The target was a single-stranded DNA-binding protein from Fructobacillus fructosus, and the sequence used may cover only one domain of it. The binder was a 124-residue nanobody.

Target sequence: MINRVVLTGRLTKDVEVRYTQSGVAVGSFNLAVQRPFKDANGERESDFINAVIWRKAAENFANFTGKGALVAIEGRLQTRN

Starting nanobody: QVQLQESGGGLEQAGDSLRLSCAASGLTLPIRNMGWFRQAPGKEREFVAYISGIDGSTYYTNSVKGRFTISRDNAKNTVYLQMNSLKPEDTAVYYCARILGAGDYRSTDTVSYWGQGTQVTVSS

Structure prediction before any mutation:
């Protein structure tokens, strides 16, 4: 039922856009999400989350953003093999 | 890694034509805004031409309108600047630029990647 993920983080590289055979845009990106705690060395580790964005939103996201951009995303958690 | 590599610069006479190329690697160009800037000796880098990755719209600085044409070849992942009717005041280092959609495309602040530049010299 409820499946929502909301993250703020920085792009580790430019969004990669590919197109399906039917012409649908698919954007792949990796988001560095800093943990709210410091570790034993006084450093904040990041979690690196792979994400996919579709259609016009993929093209717009790739057009507007670049490596290192601070972004907020909302989506659904999905597993893949 | 993203790289923008300009080529095609050289020494020309006033009235001649020249085509610059910008080959991209590590970044697909069709959906991204691209442009050309130039820097004459002793001056700041200035906007020349822009092409939108979204709708293909083009814009030019006033001094080059009607003489320069920006275009791209999606299959070659390459952007071009066709420069016709060259004038001595076109003498500069020309830089290819990837331009973020957020912000003013005429400002260097919106440029996320620069090429290394290619020299164009136009003698009178």

The site comprised target E59, N60, A62, N63 and F64 in a helix, V17 and Y19 in a strand, and D14, V15 and T65 to K67 in loops. Numbering ran sequentially along each chain, not by an antibody scheme. All structures and binding outcomes were computed rather than measured, and may be mistaken.

In the starting nanobody, I31, N33, I54 and G101, drawn from all three binding loops (CDR1 to CDR3), converged on target N63. Binder L27, R98 and Y113 met target D14, binder L100 rested on target T65, and binder R32 and R98 hydrogen-bonded to the target backbone. Each candidate was made by mutating the reference, the best nanobody up to that point, and was compared with it.

## Candidate 1: I99L

I99, in CDR3, only grazed target N63. With I99L, the binder was predicted to bind far less tightly, and the mutation was discarded. No reliable pose emerged. So slight a contact did not explain the loss, although altered side-chain branching may have disturbed the loop.

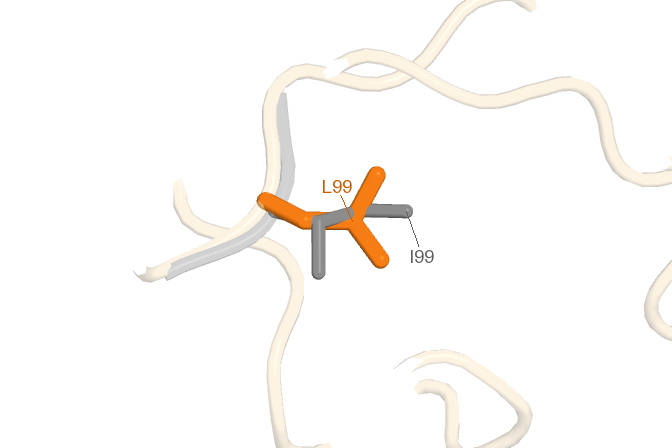
I99L laid onto the reference pose, with the old side chain gray and the new one orange; target residues, blue in other close-ups, are too distant to appear. These views use one predicted model apiece and draw its polar contacts as dashes; a bond that most other predictions lack is treated as absent in the text.

## Candidate 2: T28I+I54R

T28, in CDR1, brushed target V17, while I54, in CDR2, packed against target N63. Predicted affinity after T28I+I54R stood below that of the reference, which was retained. The complex could not be modelled with confidence, and neither mutation could be blamed separately.

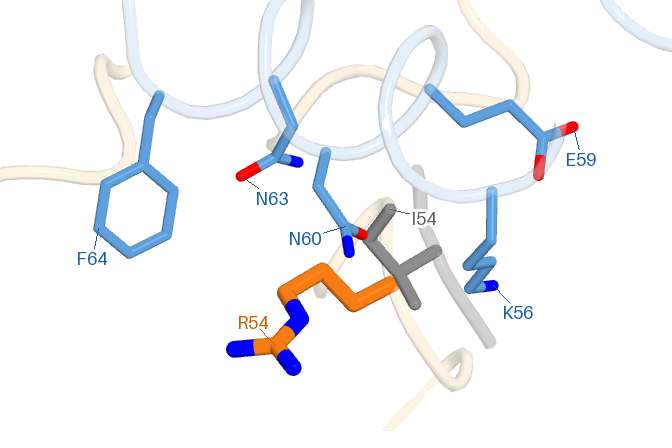
I54R with target K56, E59, N60, N63 and F64.

## Candidate 3: T28D

T28D placed a negative charge where threonine had lightly touched target V17. The variant was predicted to be affinity-enhancing and became the reference. D28 made no lasting contact with the target, leaving the gain unexplained, although aspartate may have suited a solvent-facing loop position.

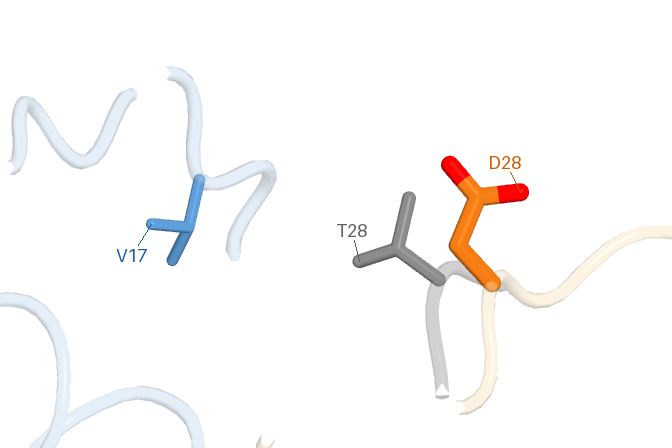
T28D with target V17.

## Candidate 4: I31T+I54M

In CDR1, I31 lay against target V17 and hydrogen-bonded through its backbone to target N63, which binder I54 also touched. Against the reference, I31T+I54M lost on predicted affinity and was dropped. T31 kept the backbone bond but contacted target E59 instead of V17, while M54 spread over target E59, N60 and N63. Losing the nonpolar contact with valine may have outweighed methionine's wider reach.

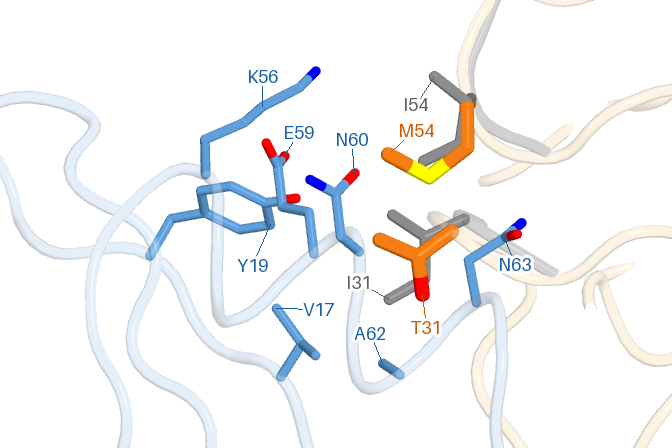
I31T+I54M with target V17, Y19, E59, N60, A62 and N63.

## Candidate 5: G53H+A102Y

G53 in CDR2 and A102 in CDR3 made glancing contacts with target N63 and F64, respectively. With G53H+A102Y, the modelled binder appeared to bind far less tightly, so the reference stayed. Its placement on the target was uncertain. Both mutations replaced very small residues with rings, and either could have crowded the interface.

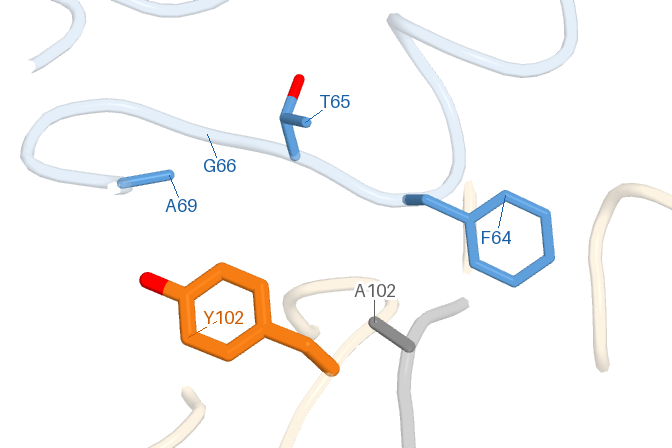
A102Y with target F64, T65, G66 and A69.

## Candidate 6: A102S+S112Q

Both positions lay in CDR3, where A102 just reached target F64 and S112 had no stable partner on the target. Computed affinity after A102S+S112Q stood above that of the reference, and both mutations were carried forward.

S102 packed against target F64 and hydrogen-bonded to its backbone, while Q112 hydrogen-bonded to target D14. Binder R98 lost its salt bridge to target D14 but gained a bond to the backbone of target N63. A small hydroxyl group and a longer amide side chain probably reached polar partners that their predecessors could not, though their contributions were not separated.

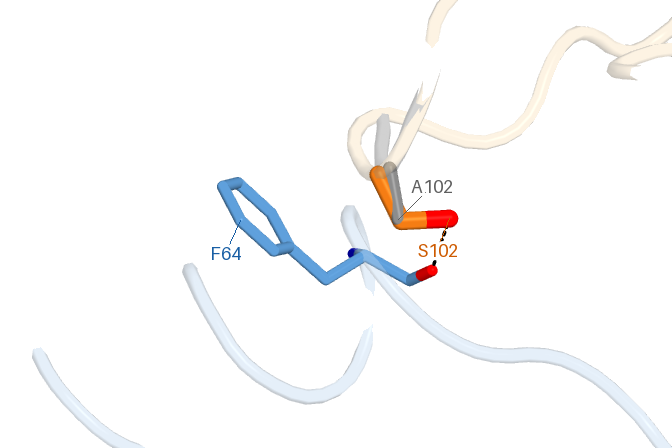
A102S with target F64.

## Candidate 7: I31F+N33S

I31 packed against target V17 and E59, and both its backbone and nearby binder N33 hydrogen-bonded to target N63. I31F+N33S was predicted to be roughly affinity-preserving and was not adopted. F31 contacted target V17 and A62 but lost the backbone bond. S33 bonded to target N63 through both side chain and backbone, and binder I54 gained contact with target N60. These exchanges may have cancelled out.

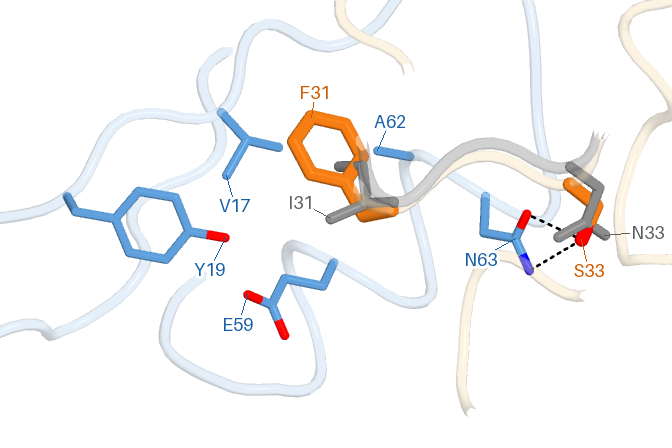
I31F+N33S with target V17, Y19, E59, A62 and N63.

## Candidate 8: S102Y+Q112Y

S102 and Q112 hydrogen-bonded to the target at the F64 backbone and D14, respectively. Against the reference, S102Y+Q112Y lost heavily on predicted affinity and was rejected. No dependable pose was found. Tyrosine at binder position 102 had again accompanied a large loss, suggesting limited room there, although another mutation was present each time.

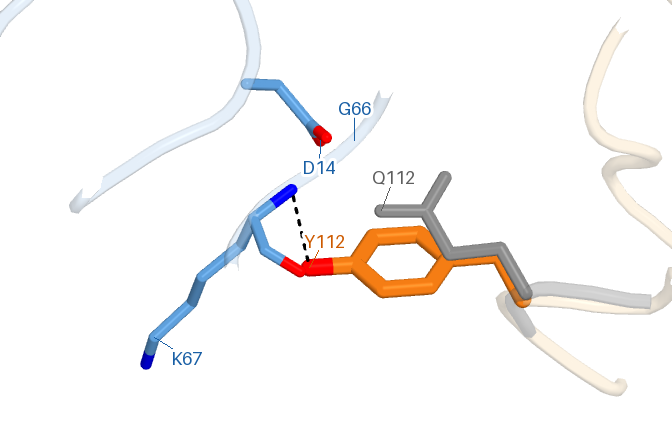
Q112Y with target D14, G66 and K67.

## Candidate 9: I54K

I54 rested against N63 in the target helix. With I54K, the binder was expected to bind far less tightly, and the reference was unchanged. The binding geometry remained unresolved. In this sequence background, a flexible, charged lysine may have been harder to accommodate than the compact isoleucine.

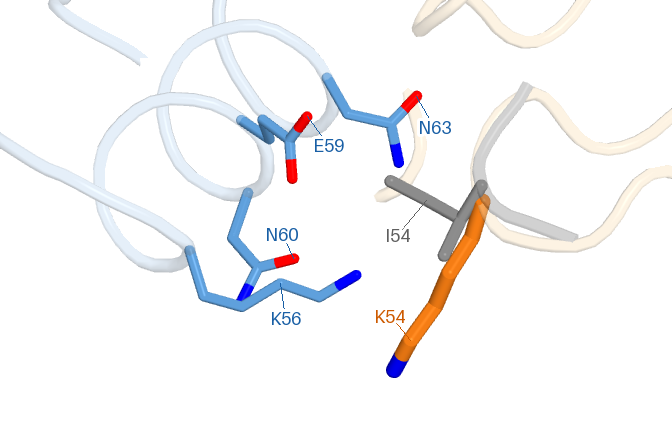
I54K with target K56, E59, N60 and N63.

## Candidate 10: N33S

N33, in CDR1, hydrogen-bonded to target N63. Predicted affinity after N33S stood about level with that of the reference, so asparagine was kept. S33 bonded to the same target residue, suggesting that either small polar side chain could fill this role.

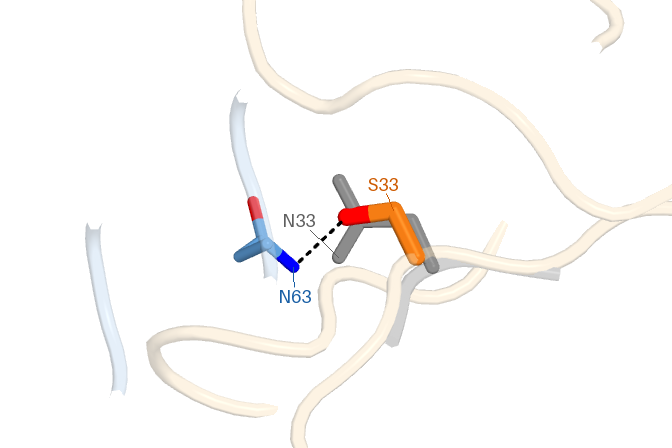
N33S with target N63.

## Candidate 11: L27I

L27, in CDR1, packed against target D14. The L27I variant was computed to be approximately affinity-preserving and was not taken forward. I27 only skimmed target D14, so close packing there seemed dispensable when the side chain stayed nonpolar and similar in size.

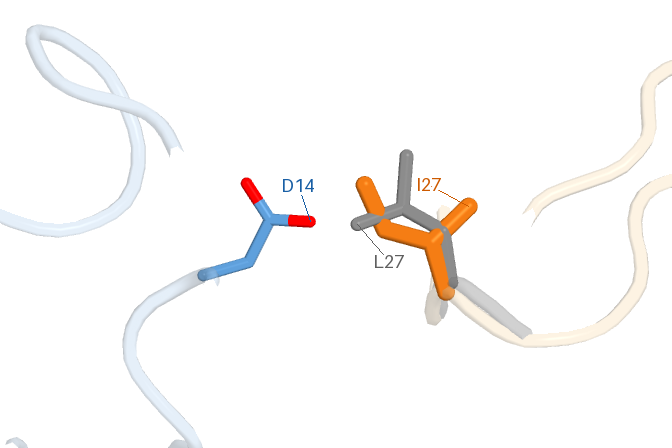
L27I with target D14.

## Candidate 12: S102G+Y113M

In CDR3, S102 engaged target F64, while Y113 both packed against and hydrogen-bonded to target D14. Against the reference, S102G+Y113M lost by a wide margin on modelled affinity and was set aside. The binder could not be placed reliably. Each mutation removed a hydrogen-bonding hydroxyl, and glycine may also have loosened the loop.

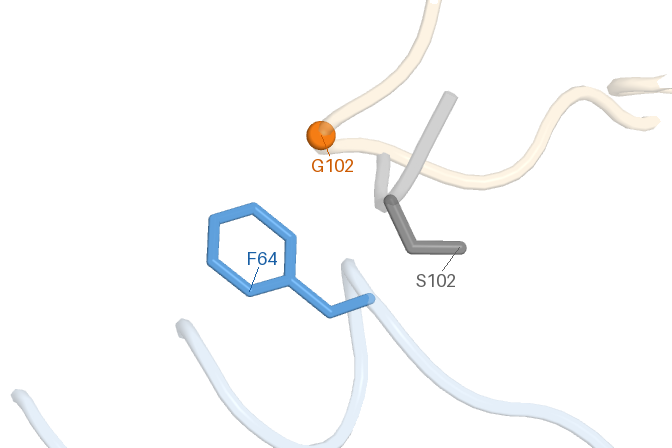
S102G with target F64.

## Candidate 13: I99V+L100G+S102A

Within CDR3, I99 had no persistent target contact, L100 lay on target T65, and S102 bonded to the backbone of target F64. With I99V+L100G+S102A, the binder was predicted to bind much less tightly, and none of the mutations was kept. No convincing pose resulted. Loss of the leucine packing, loss of the serine bond and a change in loop shape were all plausible causes.

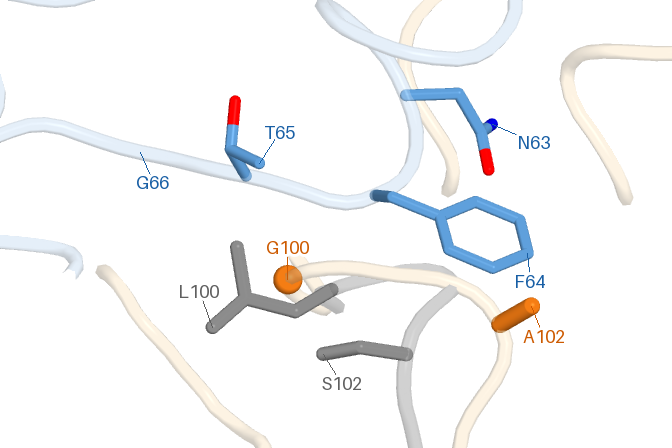
L100G+S102A laid onto the reference pose, with target N63, F64, T65 and G66.

## Candidate 14: P30S+I54K+T110S

P30 in CDR1 and T110 in CDR3 had no consistent contact with the target, whereas I54 packed against target N63. Predicted affinity after P30S+I54K+T110S stood above that of the reference, and this candidate replaced it.

K54 still packed against target N63, and neither serine settled on the target, so the contacts did not explain the gain. Because I54K alone had been strongly unfavorable in the same reference, one or both serines probably changed how lysine was tolerated, perhaps through loop flexibility.

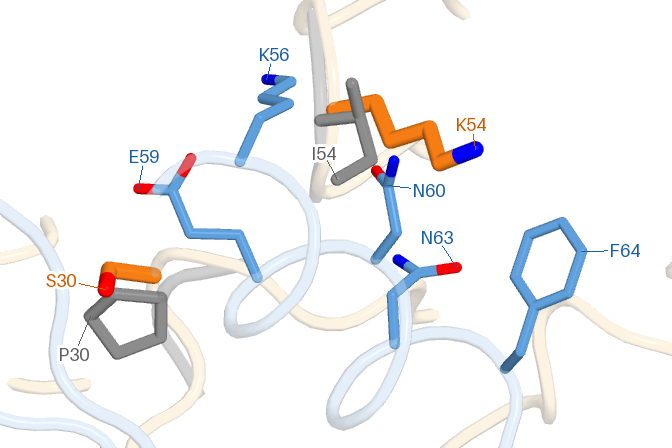
P30S+I54K with target K56, E59, N60, N63 and F64.

## Candidate 15: L27E

L27E replaced the CDR1 leucine lying against target D14. The variant was predicted to be strongly affinity-lowering and was discarded. Although no trustworthy pose was obtained, repulsion between the new glutamate and the target aspartate was a likely cause, consistent with the tolerance of uncharged isoleucine here.

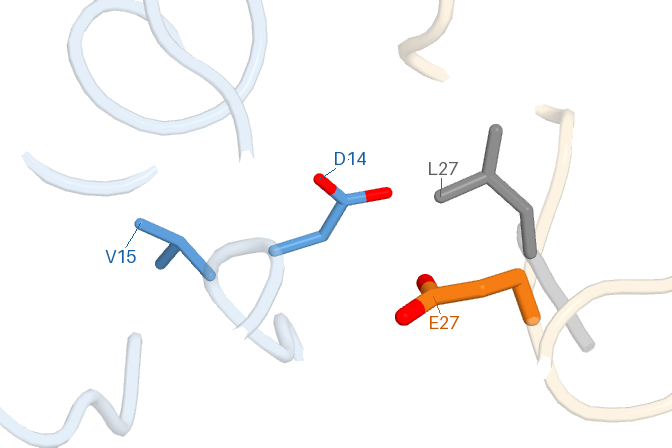
L27E with target D14 and V15.

## Candidate 16: S52G

S52, in CDR2, made no sustained contact with the target. Against the reference, S52G roughly tied on predicted affinity and was not adopted. G52 also lacked a target partner, but contacts shifted elsewhere. Binder K54 formed a salt bridge with target E59, and binder R98 and the N33 backbone gained hydrogen bonds to target N63. Binder I31 lost its contacts with target E59 and N63, which may have offset those gains.

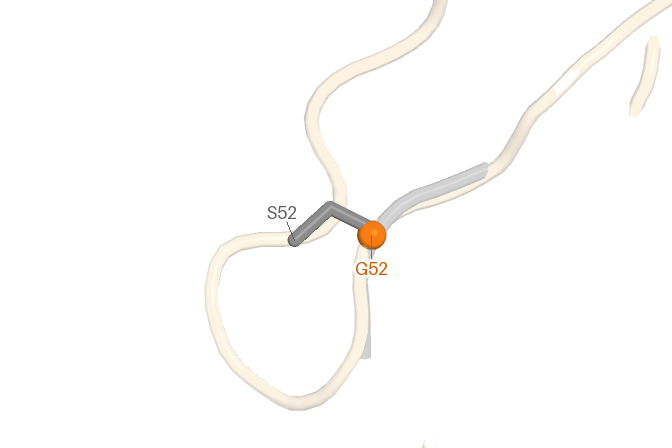
S52G, with no target residue near enough to be drawn.

## Candidate 17: L100I+S102A

L100 packed against target T65, and S102 touched target F64 and bonded to its backbone. With L100I+S102A, the binder was computed to bind far less tightly, and the reference stood.

I100 only brushed target F64, T65 and G66, while A102 kept the packing against target F64 without the hydrogen bond. The backbone bond of binder G101 moved from target N63 to F64. Branching closer to the backbone at position 100, the missing hydroxyl at 102, or both may have shifted CDR3 out of register.

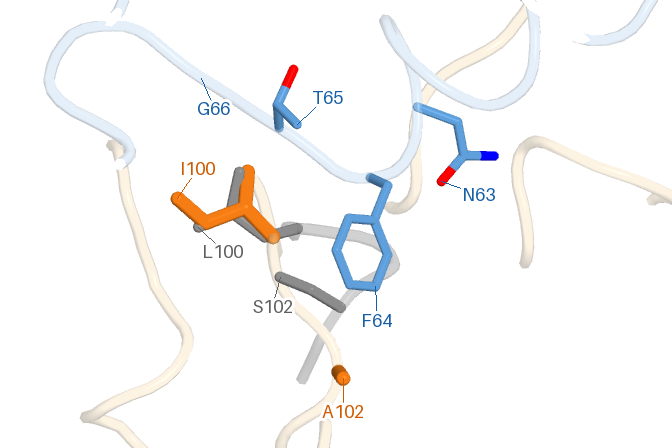
L100I+S102A with target N63, F64, T65 and G66.

## Final design and interface preferences

The best design was candidate 14, which carried T28D+P30S+I54K+A102S+T110S+S112Q. It was predicted to bind far better than the starting nanobody, and its interface was modelled with confidence.

Final nanobody: QVQLQESGGGLEQAGDSLRLSCAASGLDLSIRNMGWFRQAPGKEREFVAYISGKDGSTYYTNSVKGRFTISRDNAKNTVYLQMNSLKPEDTAVYYCARILGSGDYRSTDSVQYWGQGTQVTVSS

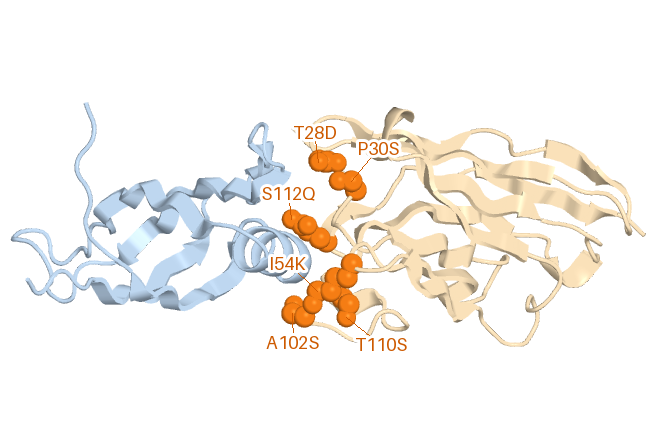
The whole final complex, with the target pale blue, the binder pale orange and side chains that differ from the start shown as orange spheres.

The predictions favored a binder that surrounded target N63 and hydrogen-bonded to the target backbone from A62 to T65, using binder R98, G101 and S102. In CDR3, they favored leucine at 100 against target T65, a small hydroxyl side chain at 102, and hydrogen-bond donors Q112 and Y113 facing target D14, although these preferences came from combined mutations. In CDR1, where R32 held the backbone of target V15, they favored nonpolar residues at 27 and 31, the latter against target V17, with aspartate at 28 and asparagine or serine at 33. Binder position 54 suited isoleucine, or lysine when accompanied by P30S+T110S.

The predictions argued against a negative charge at binder position 27, leucine at 99 and I54K on its own. They also disfavored combinations that put a bulky ring at 102, or that removed its hydroxyl while replacing L100 or Y113.